The starting design is a nanobody modelled against Immunity protein 10 from Gammaproteobacteria. It lays CDR2 and CDR3 across the target's strands and neighboring loops, with support from CDR1 and the framework.

Target: MGTFAFEAKSVAIEQPVGEFHLVGFADSEFNTNIYLMLQRALEFDDQDVELGMDTYHVEWCGQESSGYGGISQFVLKTNCAEITFSPNTAETLDGLVRLFISFQLSPSEHLALRAALTSIFEGSGCLVVAGA

Starting design: QVQLVESGGGLVQPGGSLRLSCAASGFTISGYFMTWVRQAPGKGPEWIATILTSGFRIYADSTKGRFTISRDNAKNTLYLQMTSLKPEDTALYYCARYPRLLTSADDYDYRGPGTQVTVSS

Modelled complex:
């Protein structure tokens, strides 16, 4: 069964200067057991393209469960996200096919999350904003 | 010039504790994600933990609950608090700046030379 659900008590929205966009969902800020981390570099060179790294990176509960691309759909709702992974990516992510993340965000935090995900998924066509 | 220097390694008994330090110079660690990695003899590098600029912390399963990553921005220093140490934790531990792009555990361009931790009775 490749379906999982958790509450993200911590949502990180970051852009280290000149590096990348990052969104992190975690069950805890300091004693994290379950997390999804998404990131995308601000710029790509020809080598990045040749290596298939000219897209977003997905990490699920450890660097060993990670890869580039592979989200079929990311549905962002007011208080949750519903994520579907392609079959090839599910194998890379320890068998994860569907992920449900609940969270509580202020309107300004939700807007920041939406903007960051828009940047991360630029060109991928997987982001759907629903129930805004 | 970016430089990272680890310290605090040594010989410790199983079940013991140890605190590693990583002094950074040439950049401000508060602006970067910082990482601990270890390499046991005859093995490839193993990611341990990362701390984000927000203080968000993620851990490898092998050390989760036993190791804690932290930093002191005023001292420009990264820490790894290790408890309940096992012989399997014996390795060279080094800190690194989180890279712009992850390709493998070997891709930490800005890293220190490491400090040896040996867990043995």
């Amino acid at each position: 069964m490749g379906t999982f659900a958790f509450e993200a008590k911590s949502v990180a929205i970051e852009q280290p200067v000149g590096e990348f966009h990052l969104v992190g969902f975690a069950d805890s800020e300091f004693n994290t057991n379950i997390y999804l981390m998404l990131q995308r570099a601000l710029e790509f060179d020809d080598q990045d393209v040749e290596l298939g790294m000219d897209t977003y990176h997905v990490e699920w509960c450890g660097q060993e469960s990670s890869g580039y691309g592979g989200i079929s759909q990311f549905v962002l709702k007011t208080n949750c996200a519903e994520i579907t992974f392609s079959p090839n990516t599910a194998e890379t992510l320890d068998g994860l096919v569907r992920l449900f993340i609940s969270f509580q965000l202020s309107p300004s935090e939700h807007l920041a999350l939406r903007a960051a995900l828009t940047s991360i998924f630029e060109g991928s066509g997987c982001l759907v904003v629903a129930g805004a | 010039q970016v430089q990272l220097v680890e310290s605090g390694g040594g010989l410790v008994q199983p079940g013991g504790s140890l605190r590693l330090s990583c002094a950074a110079s040439g950049f401000t660690i508060s602006g970067y994600f910082m990482t601990w990695v270890r390499q046991a003899p005859g093995k490839g590098p193993e990611w341990i933990a990362t701390i984000l600029t927000s203080g968000f912390r993620i851990y490898a399963d092998s050390t989760k609950g036993r190791f804690t990553i932290s930093r002191d921005n005023a001292k420009n220093t990264l820490y790894l608090q290790m408890t309940s140490l096992k012989p399997e934790d014996t390795a060279l531990y080094y800190c690194a700046r989180y890279p712009r792009l992850l390709t493998s555990a070997d891709d930490y361009d800005y890293r220190g030379p490491g400090t040896q931790v040996t867990v043995s009775s």

All structures and binding outcomes here come from computation, and none has been measured. Numbering is sequential along each chain, not by an antibody scheme, and residues belong to the binder unless marked as the target's. Each variant is compared with the baseline, the best design so far.

## Variant 1: S54R, Y98I

Ser54 hydrogen-bonds to target Glu14, while Tyr98 rests against target Phe20 and hydrogen-bonds to target Gln39. What do S54R and Y98I do?

Result: They are predicted to be very damaging, and no reliable pose emerges. Losing either hydroxyl, or fitting in a bulky arginine, could be responsible.

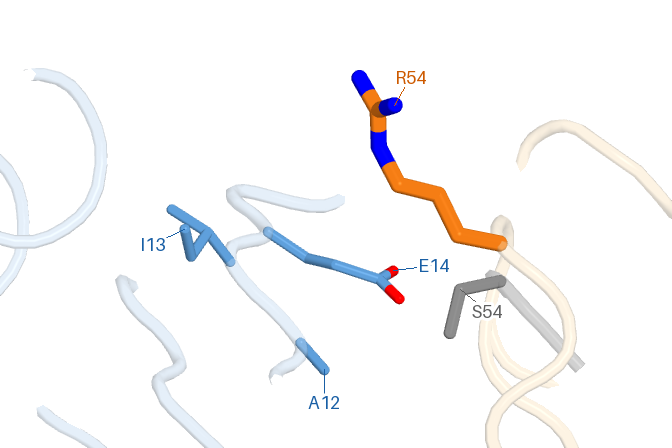
S54R near target Ala12, Ile13 and Glu14, with the old side chain gray, the new one orange and target residues blue. In every panel, a dashed line is a polar contact in that particular model; some don't hold up in repeat predictions, and the text doesn't count them.

## Variant 2: T53V, L102G

Thr53 hydrogen-bonds to target Glu14. Leu102 touches target Gln63, and its backbone bonds to target Tyr68. How do T53V and L102G fare?

Result: Severe damage is predicted, with no dependable pose. Glycine may loosen CDR3, though its effect cannot be separated from valine's.

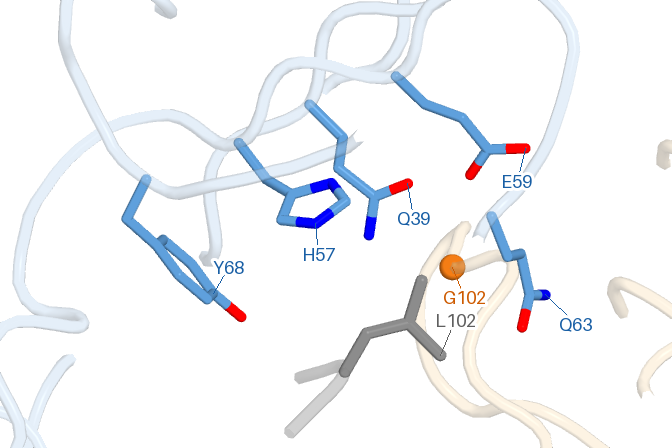
L102G laid onto the baseline pose, near target Gln63 and Tyr68.

## Variant 3: Y98A

Y98A alone trims away the ring and hydroxyl that meet target Phe20 and Gln39. Does that matter?

Result: The substitution is predicted to be highly damaging, leaving the binder's placement uncertain. Tyr98 probably anchors the interface by combining packing with a hydrogen bond.

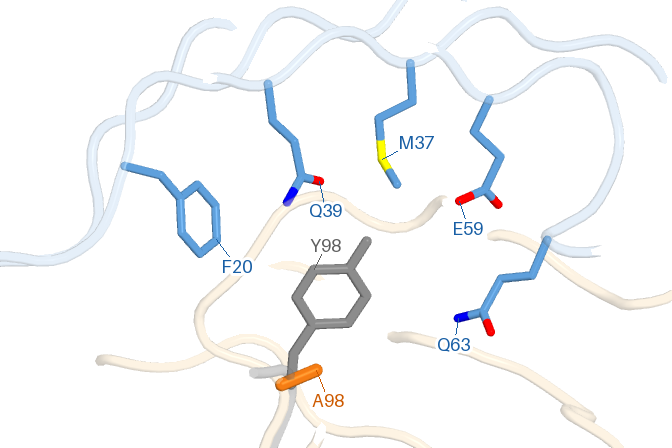
Y98A laid onto the baseline pose, near target Phe20, Met37 and Gln39.

## Variant 4: T53I, S54T

Thr53 and Ser54 both hold target Glu14 through backbone and side-chain hydrogen bonds. What follows from T53I and S54T?

Result: The pair is predicted to be very damaging and gives no convincing complex. Threonine's extra methyl at 54 may crowd the glutamate, but neither change is tested alone.

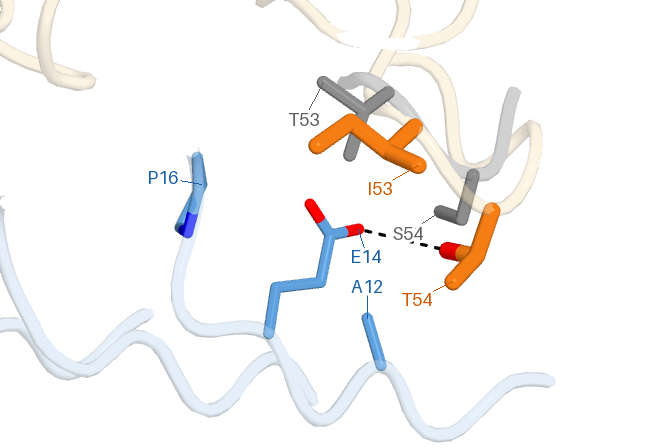
T53I and S54T near target Ala12, Glu14 and Pro16.

## Variant 5: I58D, Y98Q

Ile58 lies against target Tyr35 and Met37, and Tyr98 against target Phe20 and Gln39. How does this surface receive I58D and Y98Q?

Result: Heavy damage is predicted, without a settled pose. Burying a charge on a hydrophobic patch and removing the ring are both plausible causes.

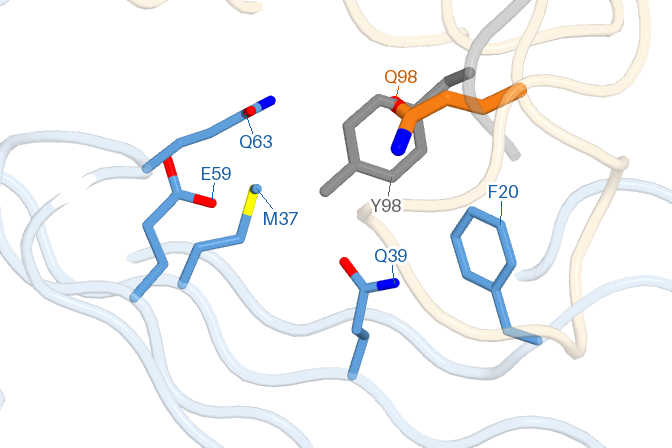
Y98Q laid onto the baseline pose, near target Phe20 and Gln39.

## Variant 6: L101G, Y108F

Leu101 nestles against target Ala41, Asp48 and Met53, and Tyr108 hydrogen-bonds to target Gln63. What happens with L101G and Y108F?

Result: They are predicted to be strongly damaging, with no trustworthy pose. The loss of leucine's packing, tyrosine's hydroxyl or both may explain it.

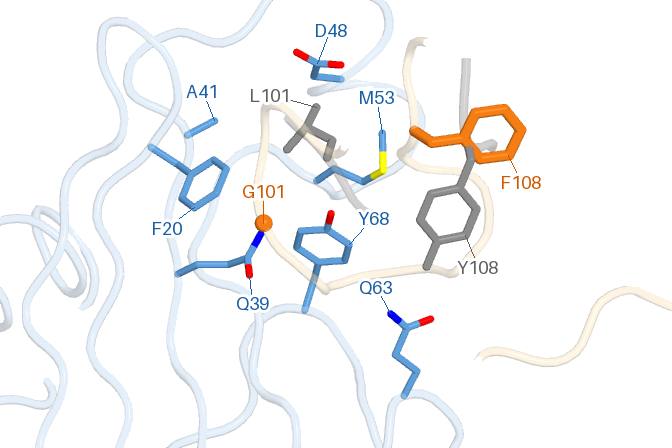
L101G and Y108F laid onto the baseline pose, near target Ala41, Met53 and Gln63.

## Variant 7: Y98R, L101I

Y98R puts a charge where tyrosine meets target Phe20 and Gln39, and L101I reshapes the side chain touching target Ala41, Asp48 and Met53. What is the effect?

Result: Again the prediction is severe damage and no reliable pose. Arginine may be a poor stand-in for the ring, though isoleucine could contribute.

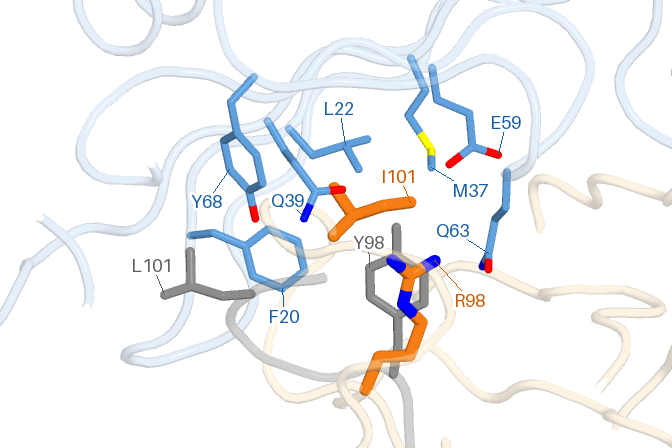
Y98R and L101I laid onto the baseline pose, near target Phe20, Gln39 and Tyr68.

## Variant 8: F56M, Y59F

Phe56 covers target Ser10, Ala12 and Ala26, while Tyr59 only grazes target Phe30 and Thr32. How do F56M and Y59F fare?

Result: They are predicted to be highly advantageous, and both enter the baseline. Met56 keeps the old contacts and adds target Val11 and Gly24, while Phe59 stays peripheral. A flexible chain may fit these small strand residues better than a ring, although the gain belongs to the pair.

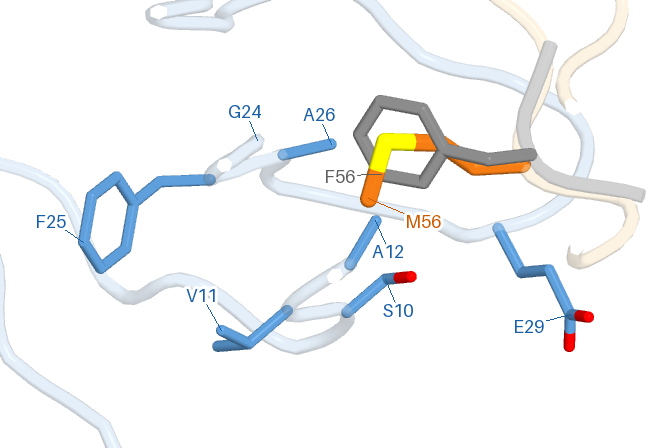
F56M near target Ser10, Val11, Ala12, Gly24 and Ala26.

## Variant 9: T53H, P99G

Thr53 bonds to target Glu14, and Pro99 just brushes target Phe20. What do T53H and P99G do?

Result: The variant is predicted to be very damaging and has no clear placement. Histidine may fit poorly, or CDR3 may need proline's stiffness.

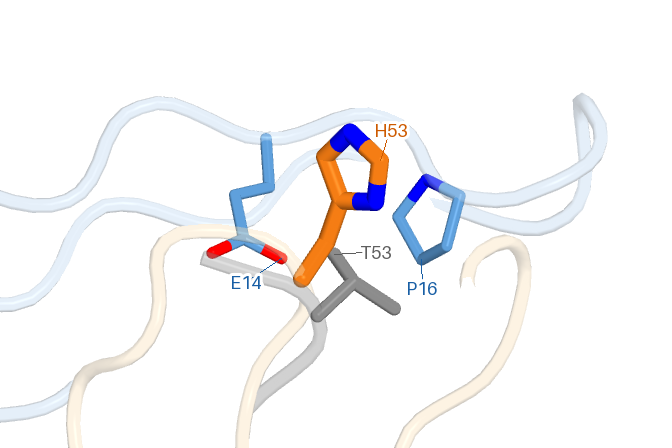
T53H near target Glu14 and Pro16.

## Variant 10: T53I, L102P

Thr53 bonds to target Glu14, and the Leu102 backbone to target Tyr68. What comes of combining T53I with L102P?

Result: The pair is predicted to be advantageous and is carried forward. Both positions keep their backbone bonds, Ile53 reaches target Pro16, and Pro102 meets target Gln39 and His57. The Pro99 backbone gains a bond to target Gln39, and Tyr98 shifts from target Phe20 to target Met37. Proline may brace CDR3. The hydroxyl at 53 appears dispensable here, casting suspicion on S54T in variant 4.

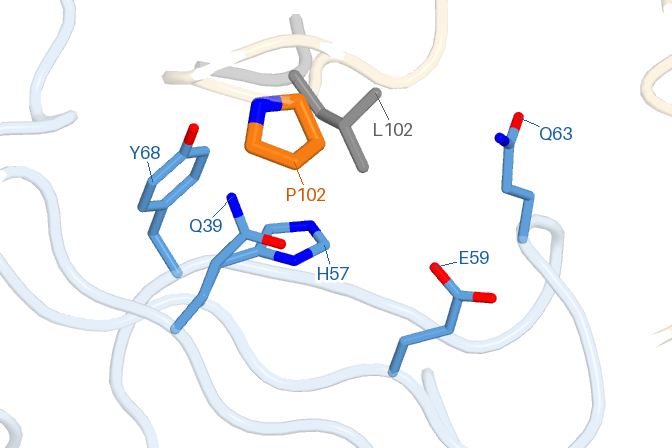
L102P near target Gln39, His57 and Tyr68.

## Variant 11: Y98L, P99T

Tyr98 now touches target Met37, and both it and the Pro99 backbone bond to target Gln39. How do Y98L and P99T compare?

Result: They are predicted to be severely damaging. Thr99 finds target Val17, but Leu98 makes no lasting contact, suggesting that hydrophobicity alone cannot replace tyrosine.

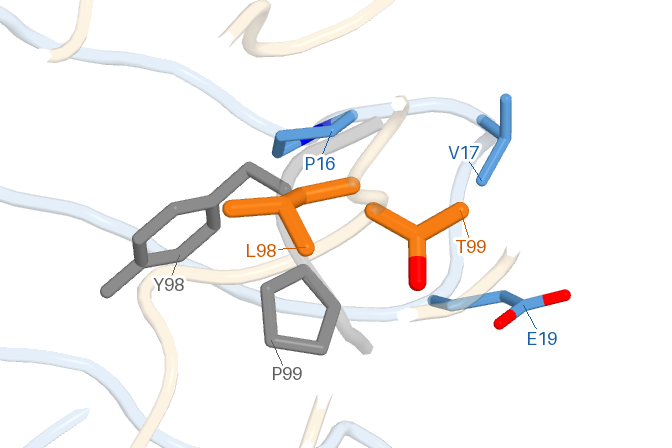
Y98L and P99T with target Pro16, Val17 and Glu19, the old binder laid onto the new pose.

## Variant 12: Y98K

Y98K offers target Met37 and Gln39 a flexible, charged hydrogen-bond donor in place of tyrosine. How does the interface respond?

Result: Great damage is predicted. Lys98 merely skims target Gln63, and Pro99 loses its bond to target Gln39. The ring probably helps position the loop.

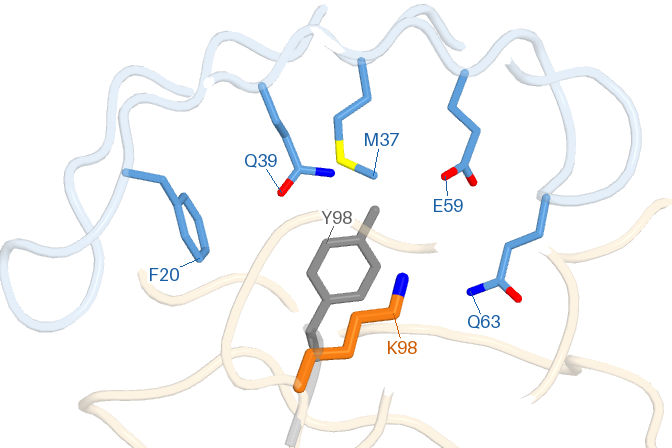
Y98K near target Met37, Gln39 and Gln63.

## Variant 13: L101R

Leu101 contacts target Ala41, Met53 and the acidic Asp48. What does the positive charge of L101R bring?

Result: It is predicted to be very damaging, despite salt bridges to target Asp45 and Asp48. Contact with target Ala41 disappears, as does Pro99's bond to target Gln39. The bridges may not repay the cost of stripping water from the charges.

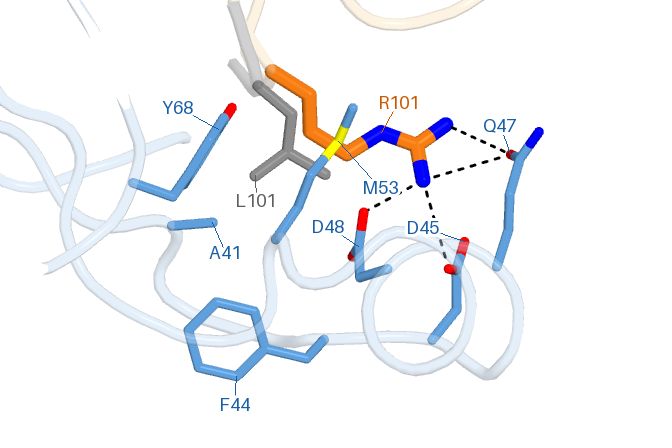
L101R near target Asp45, Asp48 and Met53.

## Variant 14: G55F, R57Y

Gly55 hardly reaches target Glu29 and Phe30. Arg57 leans on target Phe30, and its backbone bonds to target Glu29 and Thr32. What do the rings of G55F and R57Y change?

Result: They are predicted to be highly damaging. Phe55 spreads over the target's strands and Tyr57 keeps the backbone bonds, but the binder shifts and Phe33 loses target Glu14 and Pro16. The new packing seems to displace the old.

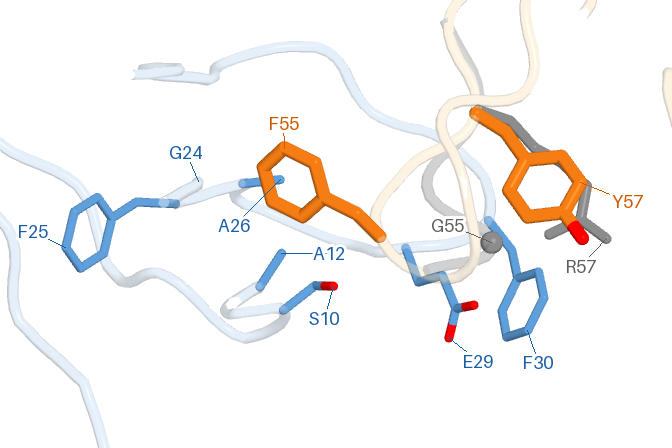
G55F and R57Y near target Ser10, Ala26, Glu29 and Phe30, the old binder laid onto the new pose.

## Variant 15: L52I, P99L

Leu52 touches target Glu14 and Met37, and the Pro99 backbone bonds to target Gln39. What follows from L52I and P99L?

Result: Damage is predicted, though less than in the previous variant. Ile52 retains only target Glu14, and Leu99 loses the bond and just grazes target Pro16. Either altered branching or a looser loop could be responsible.

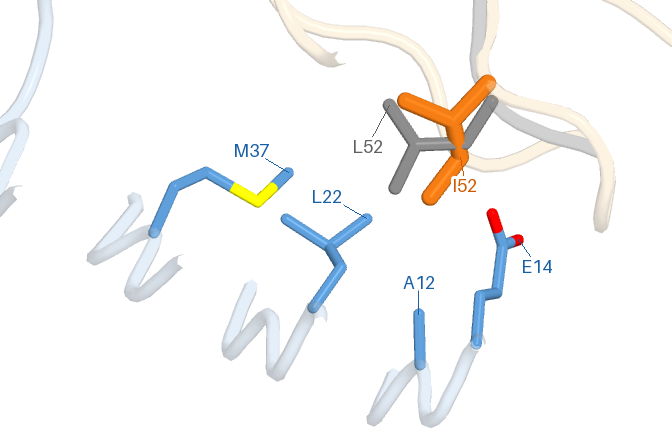
L52I near target Glu14, Leu22 and Met37.

## Variant 16: F33I

Phe33 sits against target Glu14, Pro16, Phe20 and Leu22. How does the smaller side chain of F33I fare?

Result: It is predicted to be advantageous and is kept. Ile33 gives up only target Glu14, which Ile53 now packs against, while Leu52 gains target Leu22. Less bulk may let these neighbors settle closer.

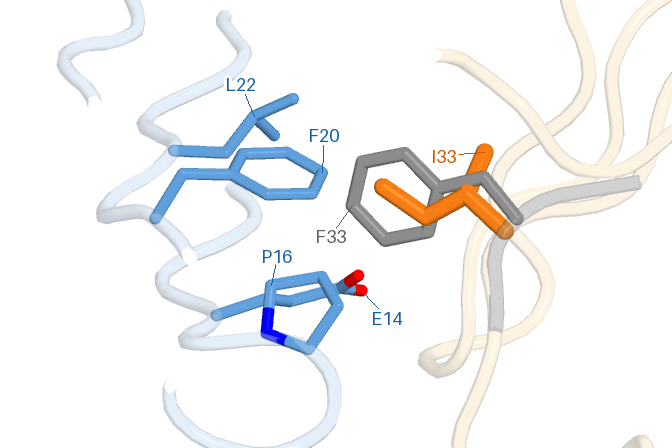
F33I near target Glu14, Pro16, Phe20 and Leu22.

## What the target wants

The best design carries F33I, T53I, F56M, Y59F and L102P, together predicted to be highly advantageous over the start.

Final design: QVQLVESGGGLVQPGGSLRLSCAASGFTISGYIMTWVRQAPGKGPEWIATILISGMRIFADSTKGRFTISRDNAKNTLYLQMTSLKPEDTALYYCARYPRLPTSADDYDYRGPGTQVTVSS

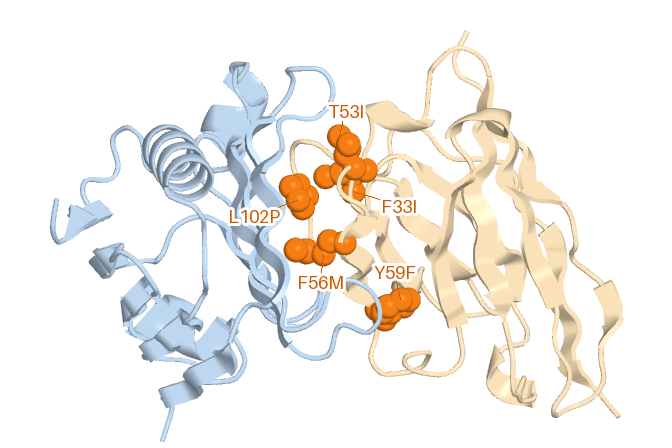
The final complex, with the target pale blue, the binder pale orange and side chains that differ from the start as orange spheres.

The predictions most clearly favor tyrosine at 98, packing on target Phe20 and Met37 and bonding to target Gln39. They favor leucine at 101 against target Ala41 and Met53, and isoleucine over phenylalanine at 33. On the evidence of paired substitutions, they also prefer prolines at 99 and 102, a small serine at 54 for target Glu14, flexible methionine at 56, and aliphatic side chains at 52, 53 and 58. They argue against replacing Tyr98, introducing glycine into CDR3, putting charges at 58 or 101, and adding rings at 55 and 57 together, even when such changes create new contacts.